Client: The target is the toxin CcdB, with this sequence: MRCNAPRANGRPSLRRTAPSPTSSPHLLTDQFDVYANVGQNKNIPYVVVVQSKIFDAAPRRVVIPLVRKSTQSPTPSRVTPELTVAGHSVILQPLETTSVPLAVLNKPAGTLKDQGQLIIDALEELFTRSFG

The starting minibinder is: SEEEREEAVKRIVIENFKREFRRLLEEGLLQSPEDIDLGEELMRRAIEEALARPERAEEIAREGVREWREGVERALS

Structure prediction before any mutation:
Amino acid sequence: MRCNAPRANGRPSLRRTAPSPTSSPHLLTDQFDVYANVGQNKNIPYVVVVQSKIFDAAPRRVVIPLVRKSTQSPTPSRVTPELTVAGHSVILQPLETTSVPLAVLNKPAGTLKDQGQLIIDALEELFTRSFG
Amino acid sequence: SEEEREEAVKRIVIENFKREFRRLLEEGLLQSPEDIDLGEELMRRAIEEALARPERAEEIAREGVREWREGVERALS
Repeated sequence: MRCNAPRANGRPSLRRTAPSPTSSPHLLTDQFDVYANVGQNKNIPYVVVVQSKIFDAAPRRVVIPLVRKSTQSPTPSRVTPELTVAGHSVILQPLETTSVPLAVLNKPAGTLKDQGQLIIDALEELFTRSFG
Repeated sequence: SEEEREEAVKRIVIENFKREFRRLLEEGLLQSPEDIDLGEELMRRAIEEALARPERAEEIAREGVREWREGVERALS
């Protein structure tokens, strides 16, 4: 004898997949687009998007920080190359790669597509370092 | 020498996975660190298999790379 068959009087549980609306058609990102970092760290003026625009419905983007070149920053290397954004020297920080909400990418600052080989080479080098 | 042969076998596998990583990067298909971790695990396994069967090293590497891409593409759905 079952004392308590729960009656689910809650919401009908069940429409789970409405397609997401295209809620922000003006906030499309593509690979190697650069955005100003809106955070408080003045040594990280920009981030660069790694993810293709085919994920335009996704709520987040994978980005790599670009730190300001200074006497306090690390010396550039193949895995932390020096790049140029809007006439400024910055250093790619692949080990600090992270995911951010799309909404924070709201201040475009150009593109690194013409320097994309340096970014790809850096990530590729980090990928193979532990095997050789 | 045997060491030179083992390094050549490892190089076959590593170059195949390196080439695929570059393709995944260029296509922008990597969405998280777990996609990279999968590739590293599959490469390690392929190296072990290829060292055990050096005559099949290229085939083993290509099979591992295919499994990586399939895993990445499955995560897209």

Consultant: All structures and outcomes here come from computational prediction, so real binding may differ.

Client: What happens if the binder has phenylalanine 17 to valine and phenylalanine 21 to isoleucine?

Consultant: That variant is predicted to bind far worse, with no reliable placement on the target. In the starting design, both rings project from the first helix onto the target's Phe127, and Phe21 also meets its Leu123 and Glu124. Smaller, branched side chains probably leave this largely hydrophobic patch underfilled, though neither mutation is isolated.

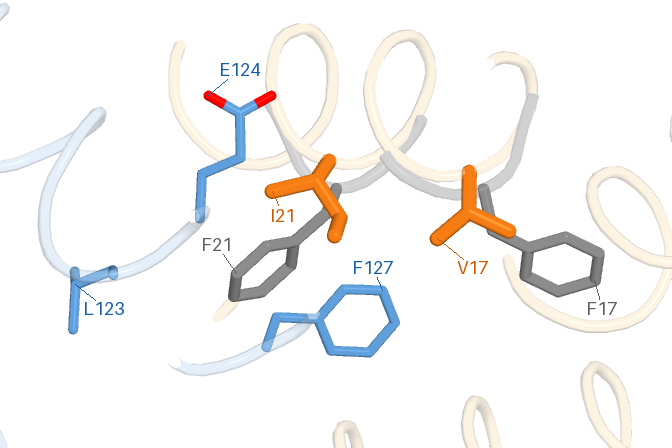
Phenylalanine 17 to valine and phenylalanine 21 to isoleucine, overlaid on the earlier pose near Leu123, Glu124 and Phe127, with old side chains gray, new ones orange and target residues blue. In every panel, a dashed line is a polar contact in that particular model; a bond that most other predictions lack is treated as absent in the text.

Client: And glutamine 31 to valine with glutamate 40 to arginine?

Consultant: Predicted binding improves, making this the working design. The binder's loop residue 31 moves from the target's Phe55 to Val50 and Gln51. On the second helix, Arg40 keeps the glutamate's contacts with the target's Phe127 and Phe131, and adds hydrogen bonds to Ser130 and the Phe127 backbone. Arginine can donate to backbone carbonyls where glutamate cannot, but either mutation could account for the gain.

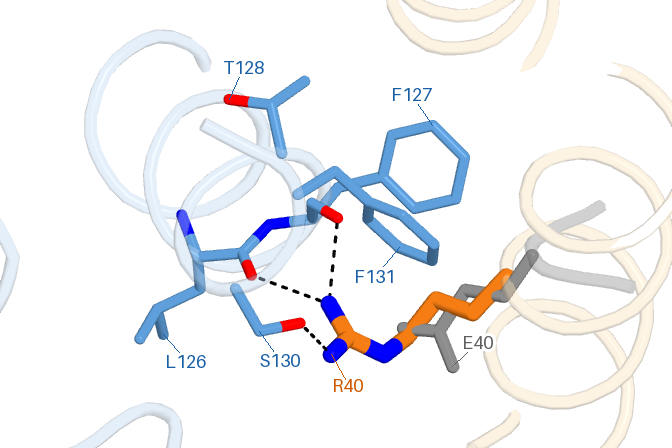
Glutamate 40 to arginine, beside the target's Phe127, Ser130 and Phe131.

Client: What about serine 32 to aspartate with glutamate 48 to arginine?

Consultant: This is predicted to bind about as well, and is not kept. Ser32 only grazes the target's Val62, and neither new side chain makes a lasting contact. The binder shifts, gaining contacts with the target's Phe55 and Thr128 but losing, among others, Arg22's salt bridge to the target's Asp121. These changes may offset each other.

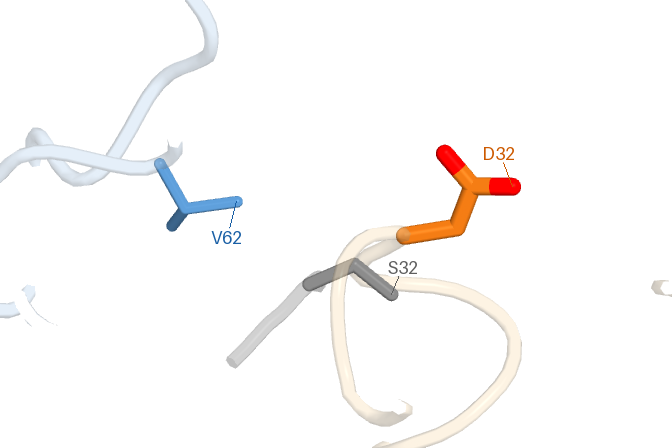
Serine 32 to aspartate, near the target's Val62.

Client: Does valine 31 to methionine matter?

Consultant: Predicted binding is essentially unchanged, so valine stays. Both lie against the target's Val50 and Gln51, suggesting that either nonpolar side chain serves. A new hydrogen bond from the binder's Arg22 to the target's Gln117 brings no clear benefit.

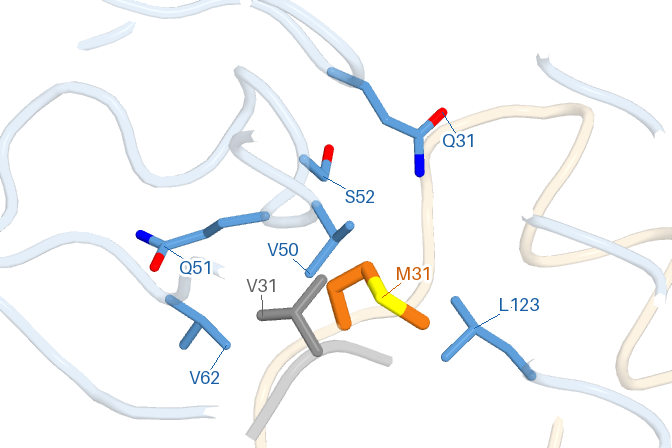
Valine 31 to methionine, with the target's Val50, Gln51 and their neighbors.

Client: How about glutamate 26 to arginine and glutamate 27 to aspartate?

Consultant: The pair is predicted to bind worse. Both positions, late in the first helix, touch the target lightly at most, before and after. Elsewhere, Arg40 gains a hydrogen bond to the target's Arg129 backbone, but the binder's Gly28 loses its backbone hydrogen bond to Ser52, while Ile14 and Arg22 lose the target's Thr128 and Ile120, respectively. The cost may therefore be indirect.

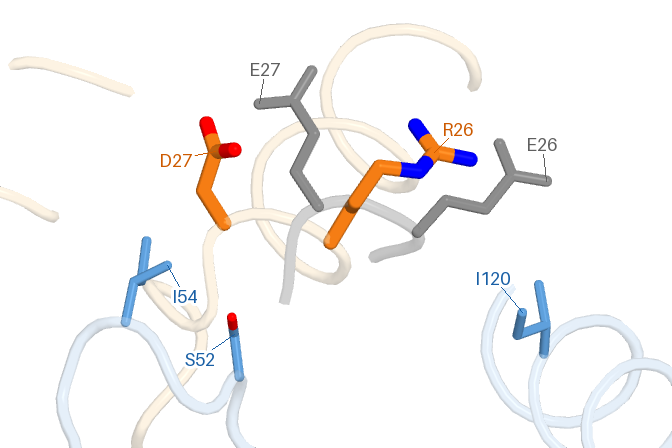
Glutamate 26 to arginine and glutamate 27 to aspartate, near the target's Ser52, Ile54 and Ile120.

Client: What do leucine 29 to arginine and tryptophan 68 to tyrosine do?

Consultant: They give better predicted binding, and both join the working design. In the loop, Leu29 only brushes the target's Ile54 and Phe55, whereas Arg29 rests against Phe55, plausibly because its long chain and flat charged tip suit an aromatic ring. Tyr68, on the third helix, preserves the tryptophan's contact with the target's Phe127, and Arg40 gains a hydrogen bond to the target's Arg129 backbone. The credit cannot be divided.

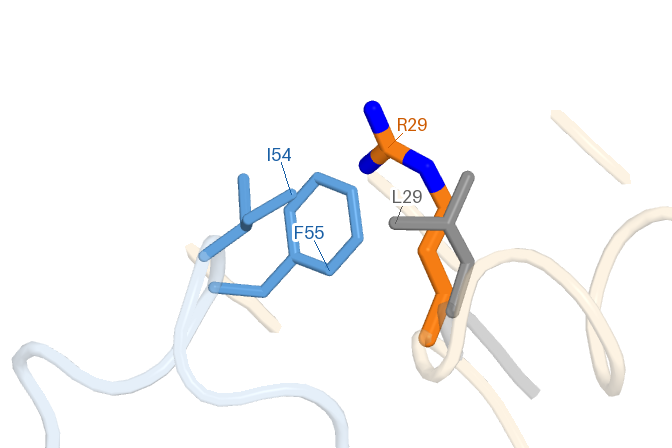
Leucine 29 to arginine, beside the target's Ile54 and Phe55.

Client: And serine 32 to aspartate by itself?

Consultant: This variant is predicted to bind better and is carried forward. Both residues just skim the target's Val62, so the contacts do not explain it. Aspartate might stabilize the start of the binder's second helix. Its earlier neutral result came with another mutation and a different working design.

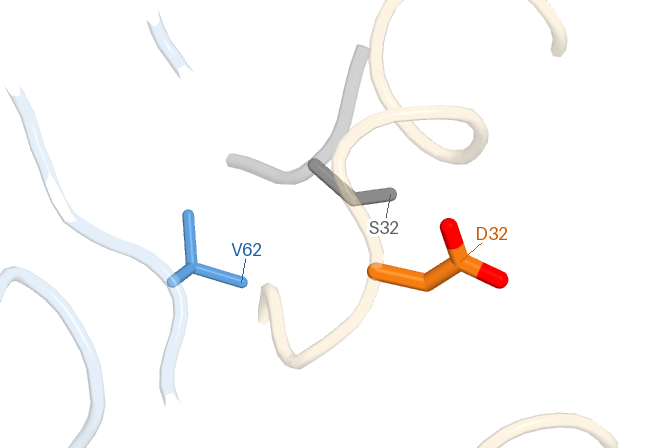
Serine 32 to aspartate, with the target's Val62.

Client: What about phenylalanine 21 to tryptophan?

Consultant: Predicted binding is much worse. Tryptophan meets the same target residues, Leu123, Glu124 and Phe127, while the binder's Val31 loses the target's Gln51. That hardly explains so large a drop, but the bulkier ring may fit poorly in a space suited to phenylalanine.

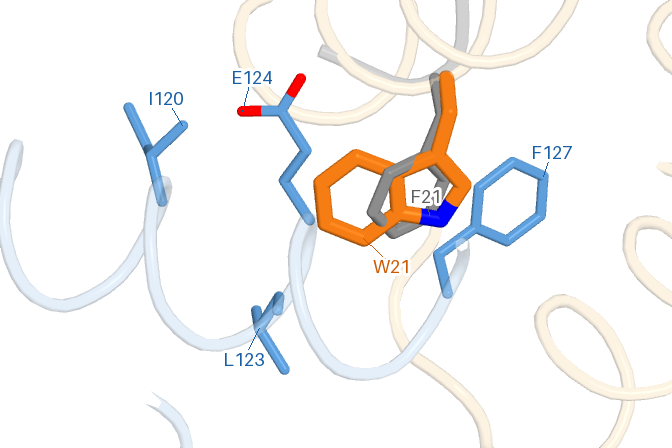
Phenylalanine 21 to tryptophan, among the target's Ile120, Leu123, Glu124 and Phe127.

Client: And lysine 18 to proline with phenylalanine 21 to tyrosine?

Consultant: These are predicted to bind far worse, leaving no dependable pose. Lys18 normally lies along the target's Glu124 and Thr128. Proline could disrupt the first helix, and tyrosine could push a hydroxyl into Phe21's mostly nonpolar surroundings. Either might be responsible.

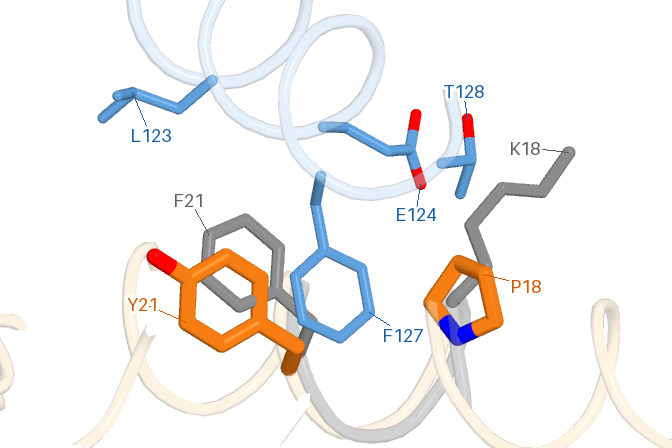
Lysine 18 to proline and phenylalanine 21 to tyrosine, overlaid on the earlier pose by the target's Leu123, Glu124, Phe127 and Thr128.

Client: How does arginine 40 to glutamine fare?

Consultant: It is predicted to bind worse. Glutamine still touches the target's Phe127 and Phe131 and hydrogen bonds to the backbone of Leu126 and Phe127, but loses the bond to Arg129. The binder's Val31 also leaves the target's Gln51. Arginine's reach and extra donors seem to suit the end of this target helix.

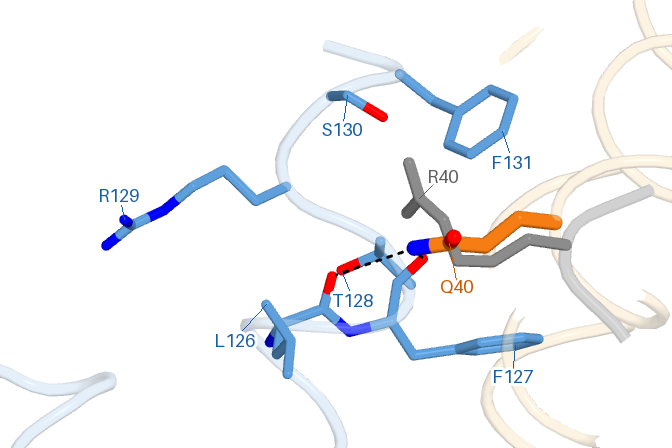
Arginine 40 to glutamine, beside the target's stretch from Leu126 to Phe131.

Client: What of lysine 10 to isoleucine with proline 33 to tyrosine?

Consultant: The prediction is much worse binding. Residue 10 scarcely reaches the target's Phe131 either way. Pro33, opening the second helix, nestles against the target's Val62, Thr98 and Ser99, whereas tyrosine meets Leu126 instead, and the binder's Val31 loses Gln51. Losing proline's compact fit is the likelier cause, although it is not isolated.

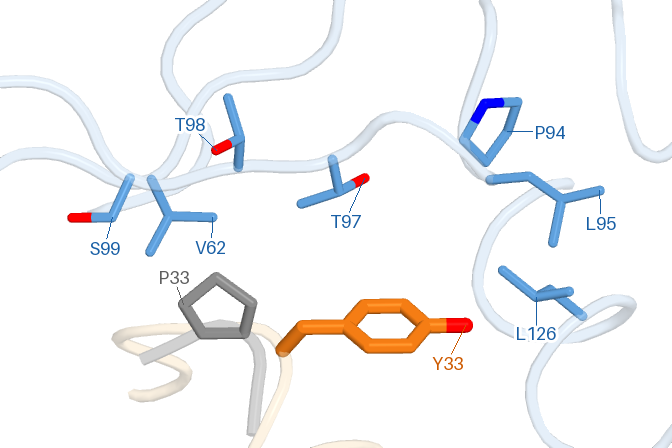
Proline 33 to tyrosine, near the target's Val62, Thr98, Ser99 and Leu126.

Client: And phenylalanine 17 to isoleucine with glutamate 27 to aspartate?

Consultant: This variant is predicted to bind far worse and has no trustworthy placement. Phe17 normally sits against the target's Phe127, while Glu27 only grazes its Ser52 and Phe55. Losing the ring may matter most, but Asp27 also appears in an earlier variant with worse predicted binding.

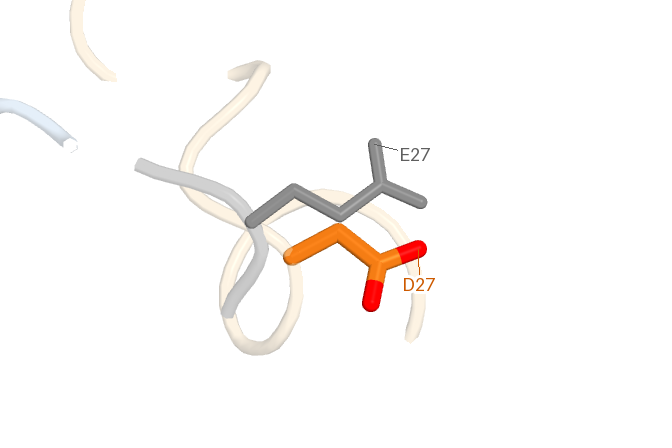
Glutamate 27 to aspartate, with no target residue close enough to be drawn.

Client: What about leucine 25 to phenylalanine with arginine 44 to aspartate?

Consultant: Predicted binding falls steeply. Phe25 keeps the target's Ile120 and Leu123 and adds Val50, but loses leucine's backbone hydrogen bond with the target's Gln31. Residue 44 trades contact with the target's Phe131 for a salt bridge to Arg129. The binder also loses the hydrogen bonds from Gly28 to Ser52 and from Arg40 to Phe127, and Arg22's contact with Ile120. The new contacts apparently cannot compensate.

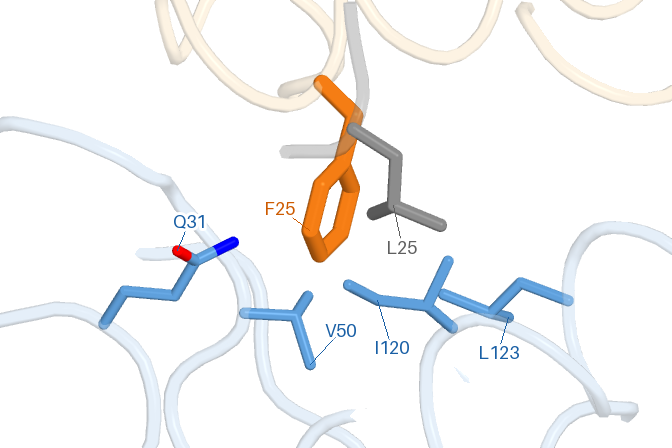
Leucine 25 to phenylalanine, among the target's Gln31, Val50, Ile120 and Leu123.

Client: And lysine 10 to arginine with aspartate 32 to glycine?

Consultant: Together they are predicted to bind worse. Residues 10 and 32 remain at the fringes of the target's Phe131 and Val62, respectively, while the binder's Val31 loses the target's Gln51. Glycine may loosen the loop, which would fit aspartate's earlier benefit, though Arg10 could contribute.

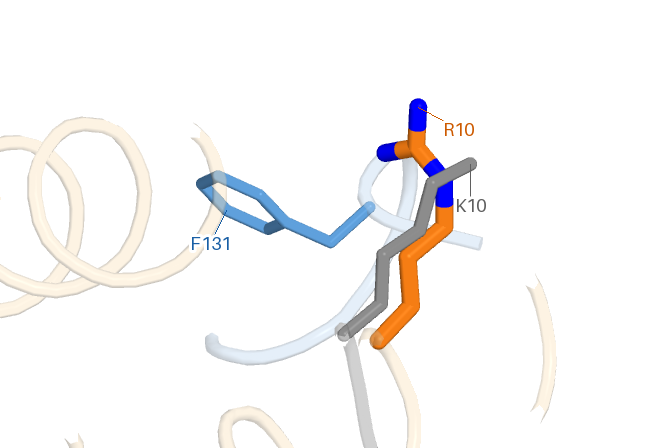
Lysine 10 to arginine, near the target's Phe131.

Client: What does glutamate 34 to arginine do?

Consultant: It is predicted to bind better and enters the working design. Neither side chain at this second-helix position stays in contact with the target, but the binder's Leu30 now meets the target's Val62. The effect is presumably indirect, perhaps through the loop's shape.

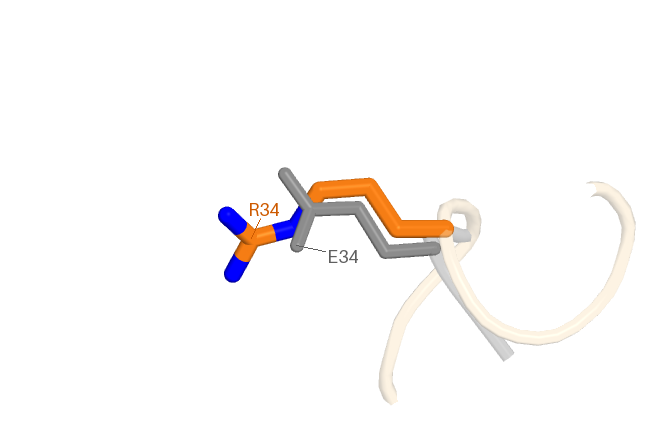
Glutamate 34 to arginine, with no target residue near enough to be drawn.

Client: And lysine 10 to phenylalanine with leucine 25 to methionine?

Consultant: Far worse binding is predicted, with no settled pose. Lys10 is peripheral, while Leu25 lies against the target's Ile120 and Leu123 and hydrogen bonds through backbone with its Gln31. Flexible methionine may fill that space poorly, but the mutations cannot be separated.

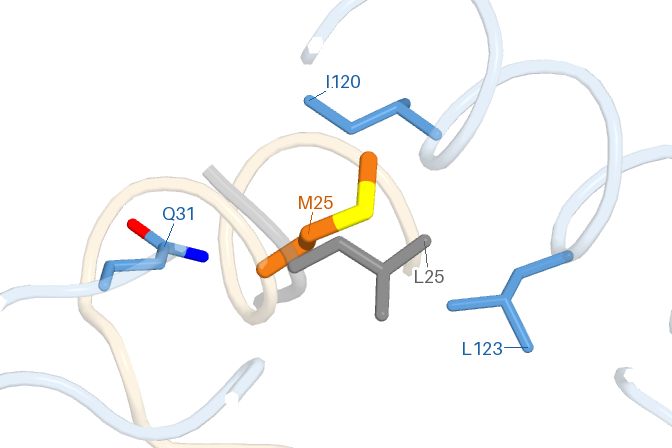
Leucine 25 to methionine, overlaid on the earlier pose near the target's Gln31, Ile120 and Leu123.

Client: Which design comes out best?

Consultant: The working design with Arg29, Val31, Asp32, Arg34, Arg40 and Tyr68 has a confidently modelled interface and is predicted to bind far better than the start. Its sequence is: SEEEREEAVKRIVIENFKREFRRLLEEGRLVDPRDIDLGRELMRRAIEEALARPERAEEIAREGVREYREGVERALS

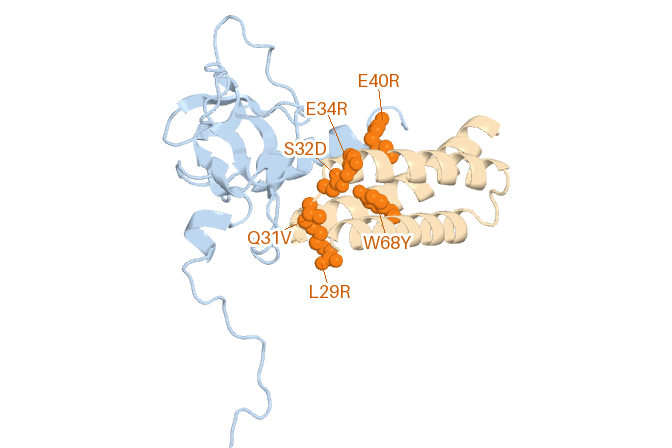
The final complex, with the target pale blue, the binder pale orange and side chains that differ from the start as orange spheres.

Client: So what does this target want from a binder?

Consultant: The predictions favor hydrophobic cover for the target's Ile120, Leu123, Phe127 and Phe131, supplied by the binder's Ile14, Phe17, Phe21, Leu25, Met43 and Tyr68. Around that core, they favor a long hydrogen bond donor at position 40 and retain Arg22's salt bridges to the target's Asp121 and Glu124.

In and around the binder's loop, they favor Gly28 hydrogen bonded to the target's Ser52, Arg29 against its Phe55, a nonpolar residue at 31 and compact Pro33. Asp32 and Arg34 appear to help indirectly.

They disfavor tryptophan at 21 and glutamine in place of Arg40. With less certainty, since these mutations come in pairs, they also disfavor other replacements of Phe21, changes to Phe17, Leu25 or Pro33, and proline within the first helix.